Reshaping a minibinder against a transposase

The binder covers one face of a long helix in its target, a transposase (possibly a single domain of it), along with the tail that follows. Leucines, alanines and aromatic rings run along this surface, bordered by glutamates and arginines.

The target sequence: MVNKHYPKQFKADAVALYRSRPGATIASIADDLGVNRETVRSWVRADDQRRGDGPAASARPQAAAGSVEDENAELRRRVRELEEERDILRKAARYFAGETRW

The starting binder, 94 residues in three helices: SKFEEMKRLFAEIIALKKQAQENAGDPVKRRIILFKALAKINRLMDLAEEFMAELEEAEGEMPEVERQLLVSIAEDLYSFAAQNKPIVESLLSQ

Computed backbone of the complex, before any changes:
């Protein structure tokens, strides 16, 4: 499972292109940019969340709920990864401290 | 990113300590290794301070649990570098 990293501005440009081009589809934008369709879909979905986080957004309540659950899962995964990394760094630091001389 | 560079510096400092130990019988080479280590220690402390300042300004802009965890890691790395700095400086003054 390989995650390709894309700059924030590239993601924003992709979403803007999708929204501004008449007749554009997720698939067409993905093909044009050489990016996986699922990846472009996730960027558009995340942008929809930002647009719909106002106090009375109700156009697609089920999609909004699913998007929040996806973001929560991603956050939990990032936190778990950082916690594991901190534990590794602390173990390395303790082993390093166990040697008293440079 | 600053975070990735900080982790790289941490690993490099550990490797330089091992190199200094491996060269205990070569005072000239050991001294060069210690100078390199001190430079990276100072760089790590500077980066950690800068990163923590950025995280402080990011309050409300990122998930709080993630922000606090990054701050905790940056504090750990700063403390690691700060603890080793006077030791390396003392060795270089000999």
């Amino acid at each position: 499972m390989v995650n390709k990293h894309y700059p924030k501005q590239f993601k924003a440009d992709a979403v803007a292109l999708y929204r501004s081009r008449p007749g554009a589809t997720i698939a067409s934008i993905a093909d044009d940019l050489g990016v996986n369709r699922e990846t472009v879909r996730s960027w558009v979905r995340a942008d929809d969340q930002r647009r719909g986080d106002g106090p009375a957004a109700s156009a697609r309540p089920q999609a909004a709920a699913g998007s929040v659950e996806d973001e929560n899962a991603e956050l939990r995964r990032r936190v778990r990864e950082l916690e594991e990394e901190r534990d590794i760094l602390r173990k390395a630091a303790r082993y390093f401290a166990g040697e008293t001389r440079w | 990113s600053k975070f990735e560079e900080m982790k790289r510096l941490f690993a490099e400092i550990i490797a330089l300590k091992k190199q200094a130990q491996e060269n205990a019988g070569d005072p000239v080479k050991r001294r060069i290794i210690l100078f390199k280590a001190l430079a990276k220690i100072n760089r790590l402390m500077d980066l950690a301070e800068e990163f923590m300042a950025e995280l402080e300004e990011a309050e409300g802009e990122m998930p709080e649990v993630e922000r606090q965890l990054l701050v905790s890691i940056a504090e750990d790395l700063y403390s690691f570098a700060a603890q080793n700095k006077p030791i390396v400086e003392s060795l270089l003054s000999q």

All structures and binding effects here are computed rather than measured, and may be mistaken. Each design modifies the parent sequence, meaning the best binder so far.

What happens with methionine in place of Phe80, which sits in the binder's third helix against target Ala93 and Phe96? Predicted binding is reduced. Methionine keeps Phe96 but loses Ala93, suggesting that a flexible chain fills this space less well than a ring.

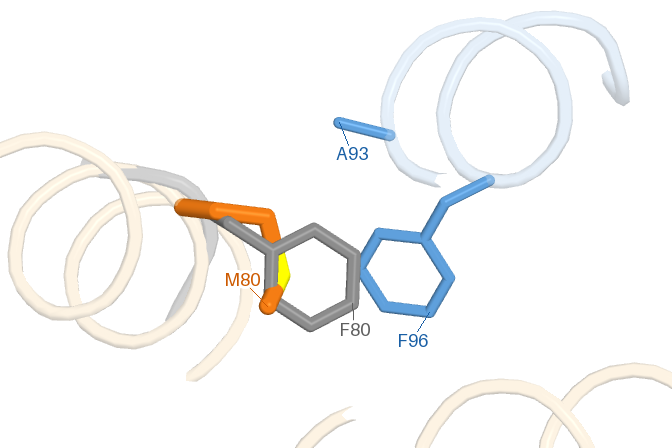
Methionine in place of Phe80, with the old side chain gray, the new one orange and target Ala93 and Phe96 blue. In every panel, a dashed line is a polar contact in that particular model; the text counts only contacts that most of the models share.

What about lysine in place of Leu70, a third-helix residue touching target Leu82? Predicted binding is essentially unchanged, and the parent sequence stays. Lysine still meets Leu82, probably because its hydrocarbon stem can stand in for leucine.

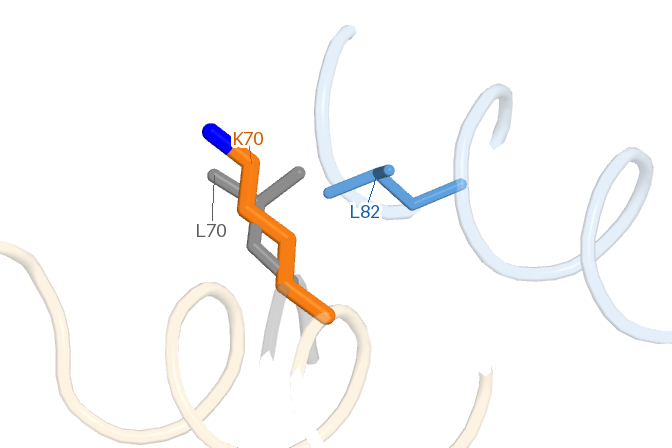
Lysine in place of Leu70, beside target Leu82.

In the binder's first helix, Phe10 rests on target Leu89, Ala92 and Ala93. Lys17 lies against target Phe96 and Trp102 and hydrogen-bonds to the backbone of Phe96 and Glu99. What follows from leucine in place of Phe10 and tyrosine in place of Lys17? A large predicted loss. No reliable bound arrangement emerges, so contacts cannot explain it, and either replacement could be responsible.

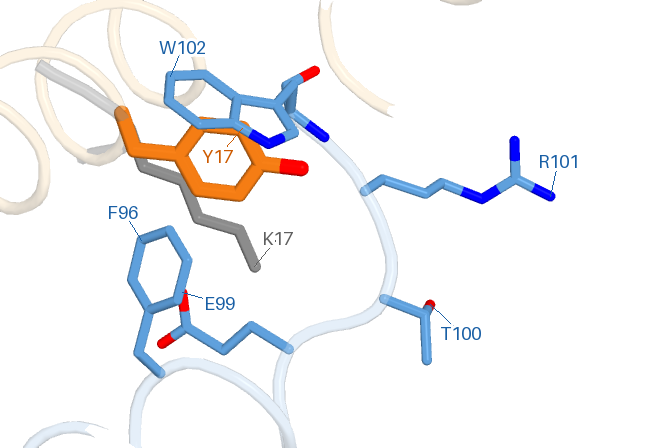
Tyrosine in place of Lys17, overlaid on the parent's pose near target Phe96, Glu99 and Trp102.

How does the third helix take leucine in place of Phe80, beside target Ala93 and Phe96, together with tryptophan in place of Ile87, beside target Trp102? This design is a far poorer predicted binder. Leucine reaches only Ala93, while the new tryptophan still touches Trp102. Lost packing and added bulk may both contribute.

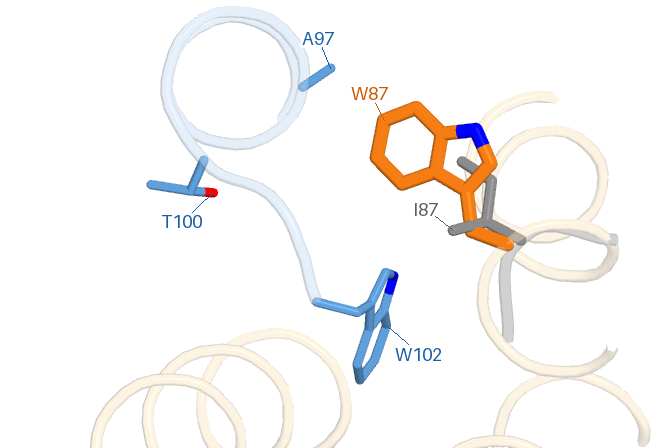
Tryptophan in place of Ile87, with the parent overlaid on the new pose near target Ala97, Thr100 and Trp102.

Binder Leu16, in the first helix, only grazes target Trp102. What does tyrosine in its place do? Predicted binding stays about level, and leucine is retained. Tyrosine makes equally little contact, so the position seems peripheral.

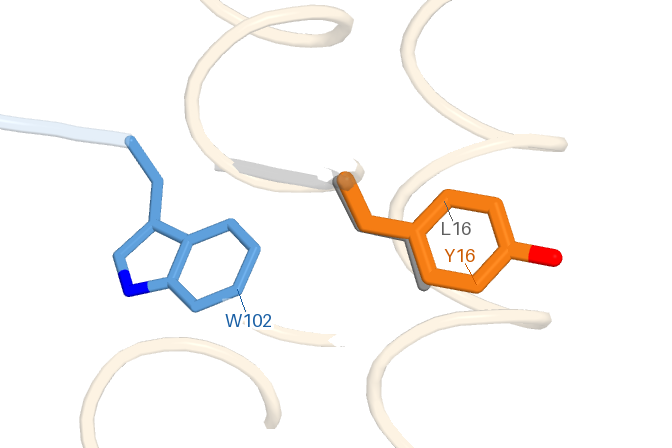
Tyrosine in place of Leu16, near target Trp102.

How does isoleucine fare in place of Phe80, against target Ala93 and Phe96? It brings a predicted loss. Both contacts survive, so they do not explain the result, though a preference for a flat aromatic ring would fit all the replacements tried here.

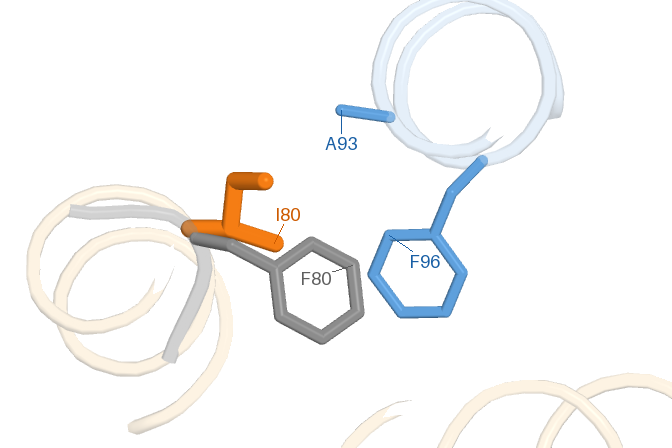
Isoleucine in place of Phe80, with the parent overlaid on the new pose beside target Ala93 and Phe96.

And arginine in place of Phe10, over target Leu89, Ala92 and Ala93? Predicted binding is greatly reduced, and the binder cannot be placed with confidence. A plausible cause is the cost of burying a charge on a nonpolar patch.

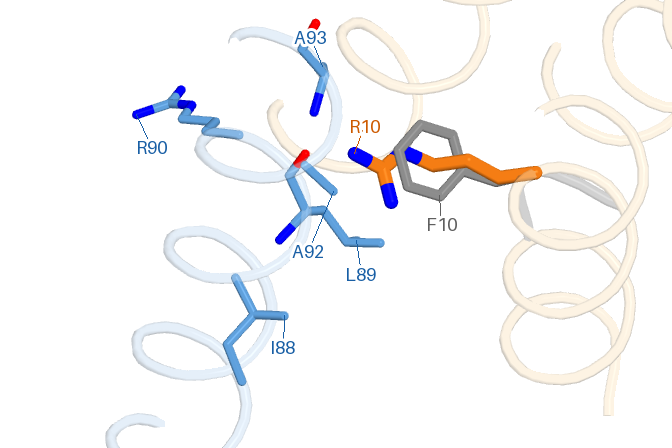
Arginine in place of Phe10, overlaid on the parent's pose near target Leu89, Ala92 and Ala93.

Asn84, in the binder's third helix, touches target Phe96 and Trp102 and hydrogen-bonds to the latter. What comes of threonine in its place? The design is a better predicted binder and becomes the parent sequence. Threonine lies against Trp102 without the hydrogen bond. Elsewhere, binder Lys17 gains a salt bridge to target Glu99, and binder Phe3 and Lys7 reach target Glu85 and Leu89, respectively. The benefit may come from the interface resettling, since the local contacts do not explain it.

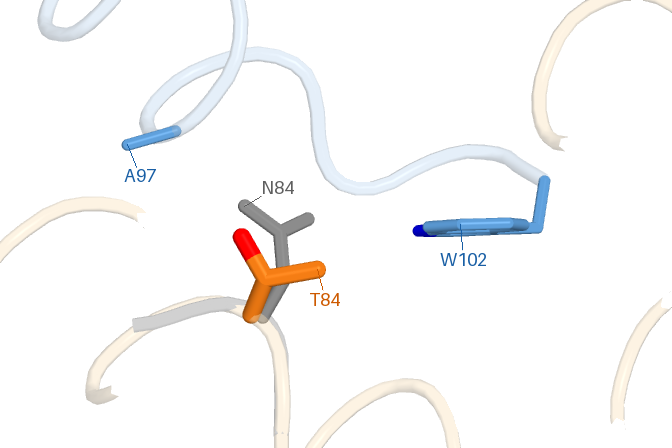
Threonine in place of Asn84, with the parent overlaid on the new pose near target Ala97 and Trp102.

What does tyrosine do in place of Ile14, a first-helix neighbour of target Phe96? It leaves predicted binding much the same and is not kept. The ring adds target Ala92, but binder Phe80 loses target Ala93 and the Lys17 salt bridge opens, so the changes may cancel.

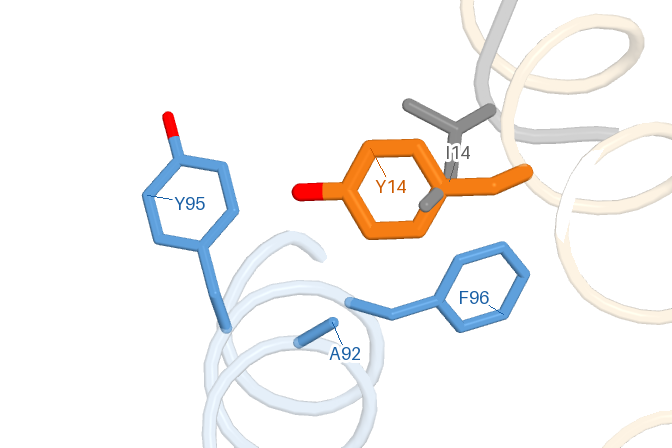
Tyrosine in place of Ile14, beside target Ala92, Tyr95 and Phe96.

Binder Lys7, in the first helix, forms a salt bridge with target Glu85 and touches Leu89, while binder Gln83, in the third, meets target Ala97. What of tyrosine in place of Lys7 with valine in place of Gln83? Predicted binding is reduced. Tyrosine keeps Leu89 but cannot supply the charge, and valine finds no lasting contact. Either loss could matter.

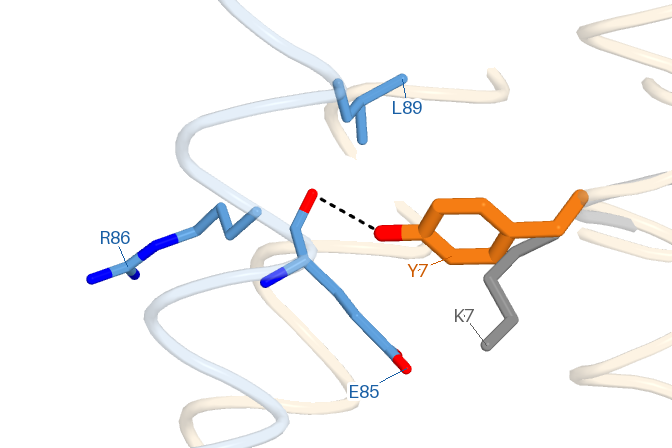
Tyrosine in place of Lys7, with the parent overlaid on the new pose near target Glu85, Arg86 and Leu89.

Where the first helix meets target Trp102, what is the effect of valine in place of Ala20? There is no clear predicted gain or loss, so alanine stays. Valine touches the same ring, and its extra bulk apparently adds little.

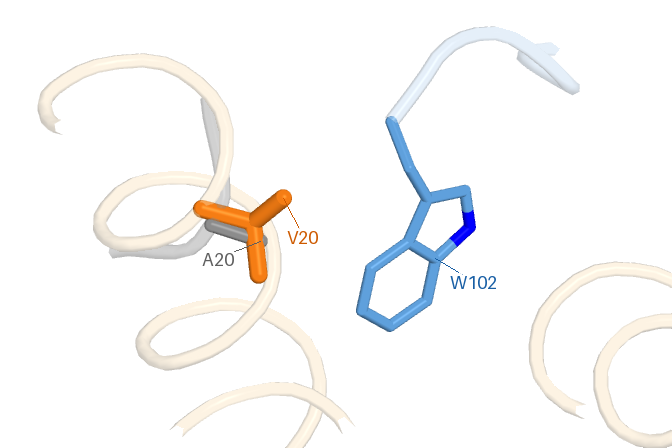
Valine in place of Ala20, beside target Trp102.

Binder Gln21, in the first helix, and Ala37, in the second, both touch target Trp102, and Gln21 hydrogen-bonds to the backbone of target Arg101. What happens with lysine in place of Gln21 and methionine in place of Ala37? Predicted binding is improved, and both join Thr84 in the parent sequence. Lysine trades the hydrogen bond for a salt bridge with target Glu99, and both new residues contact Trp102. Charge pairing, fuller packing around the ring, or both could be responsible.

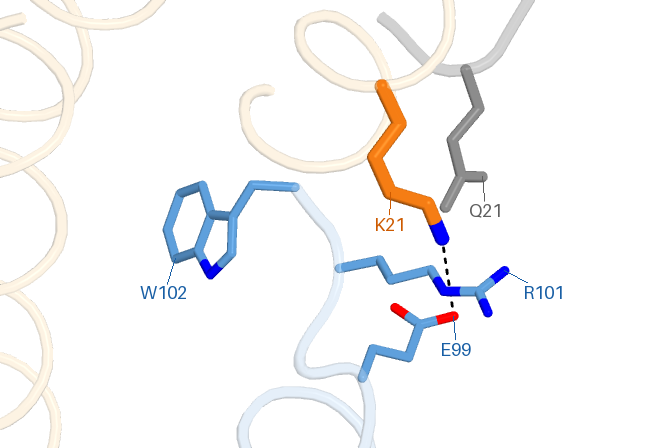
Lysine in place of Gln21, near target Glu99, Arg101 and Trp102.

What about glutamine in place of Leu69, which reaches from the third helix to target Val79, Leu82, Glu83 and Arg86? The result is a poorer predicted binder. Glutamine keeps only Leu82 and Glu83, and binder Ser72 loses its hydrogen bonds to target Arg86 and Arg90. The site probably prefers a nonpolar side chain despite its charged rim.

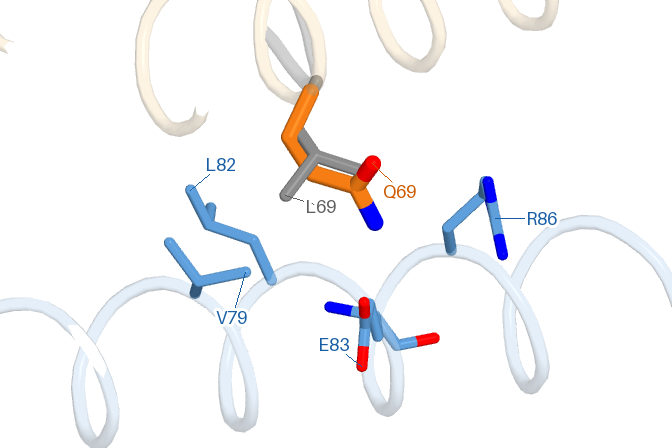
Glutamine in place of Leu69, among target Val79, Leu82, Glu83 and Arg86.

Binder Ile14 leans on target Phe96, while binder Lys17 bonds to the target backbone and touches Phe96, Glu99 and Trp102. How do valine in place of Ile14 and leucine in place of Lys17 fare? The predicted loss is large, with no dependable pose to inspect. Leucine cannot make lysine's side-chain hydrogen bonds, which may matter, but its effect cannot be separated from valine's.

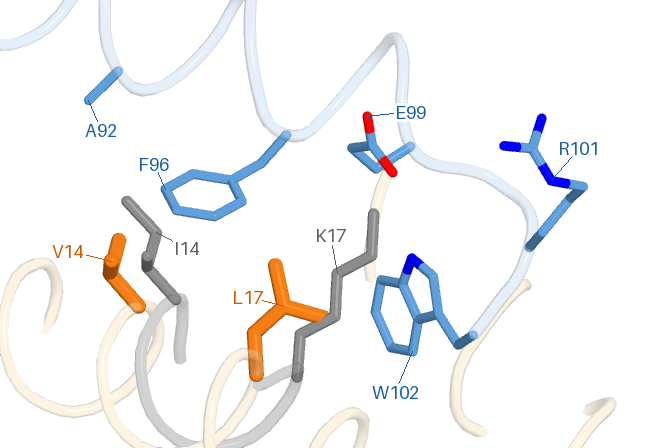
Valine in place of Ile14 and leucine in place of Lys17, near target Phe96, Glu99 and Trp102.

In the binder's third helix, Val65 covers target Leu75 and Val79, and Leu69 spans target Val79, Leu82, Glu83 and Arg86. What follows from arginine in place of Val65 and glutamate in place of Leu69? Predicted binding is sharply reduced. Arginine pairs with target Glu83 but leaves Leu75. Glutamate pairs with target Arg86 but leaves Val79 and sits near the like charge of Glu83. The salt bridges seem insufficient to offset repulsion and lost packing.

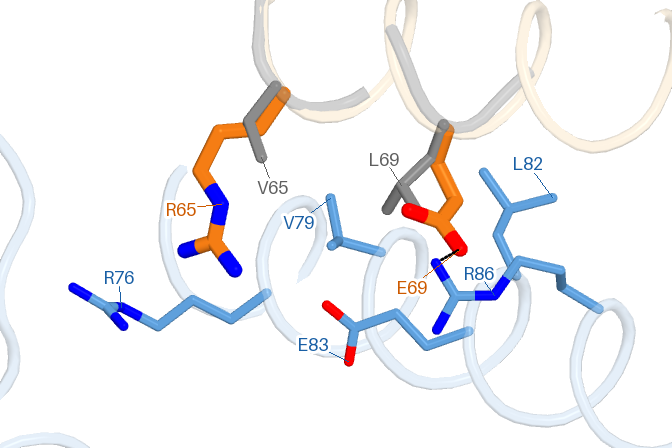
Arginine in place of Val65 and glutamate in place of Leu69, with the parent overlaid on the new pose near target Val79, Glu83 and Arg86.

How about phenylalanine in place of Val88, a third-helix contact of target Trp102? This gives a predicted loss. The ring reaches target Phe96 as well, but binder Lys17 and Thr84 lose touch with Trp102, which suggests crowding.

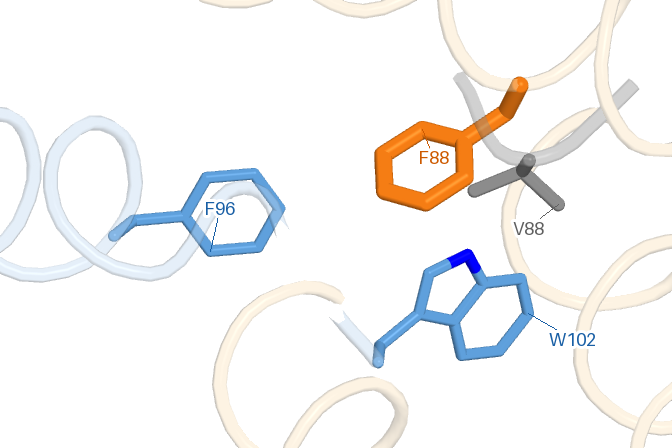
Phenylalanine in place of Val88, beside target Phe96 and Trp102.

What does methionine do in place of Lys17, the residue bonded to the backbone of target Phe96 and Glu99? It makes a much poorer predicted binder. Methionine still lies against target Phe96 and Trp102, but the hydrogen bonds and the Glu99 contact vanish. Lysine's amino group therefore appears important, consistent with the designs that put tyrosine or leucine here.

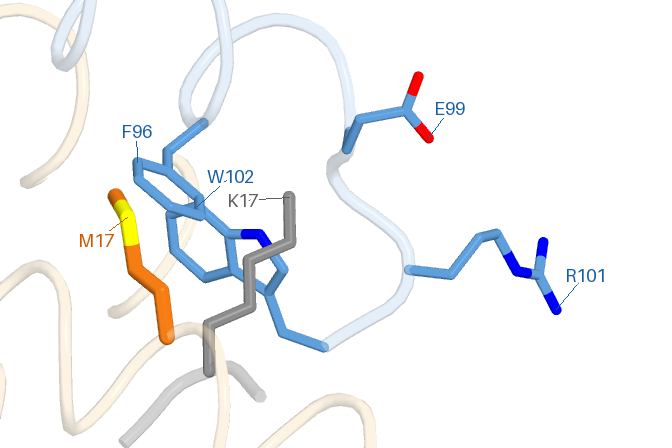
Methionine in place of Lys17, near target Phe96, Glu99, Arg101 and Trp102.

The best design overall carries lysine in place of Gln21, methionine in place of Ala37 and threonine in place of Asn84. It is a far better predicted binder than the start, and its interface is modelled with confidence.

Its sequence: SKFEEMKRLFAEIIALKKQAKENAGDPVKRRIILFKMLAKINRLMDLAEEFMAELEEAEGEMPEVERQLLVSIAEDLYSFAAQTKPIVESLLSQ

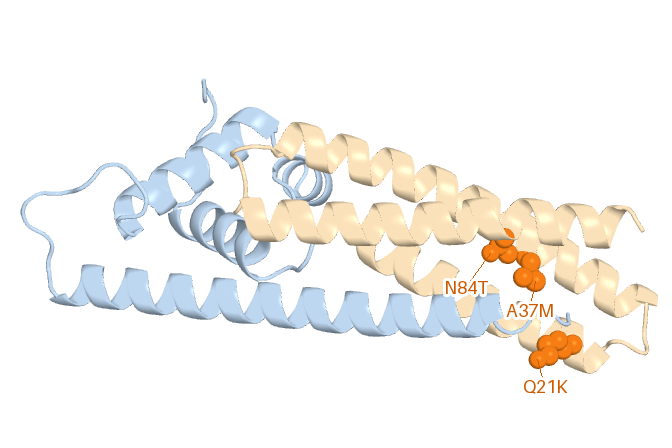
The final complex, with the target pale blue, the binder pale orange and side chains that differ from the start as orange spheres.

What, then, does this target want? Along its helix, the predictions favor nonpolar binder residues: phenylalanine at 10 and 80 over the patch from target Leu89 to Phe96, and leucine at 69, probably with valine at 65, near target Val79. Along the edges, binder Lys7, Glu66 and Asp76 pair with target Glu85, Arg78 and Arg90.

At the tail, the predictions favor binder Lys17 bonded to the target backbone, the combination of Lys21 and Met37, and compact side chains at 84 and 88 around target Trp102. They disfavor putting charged or polar groups on the nonpolar patches, giving up the aromatic rings at 10 and 80, adding a bulky ring at 88, and removing the amino group at 17.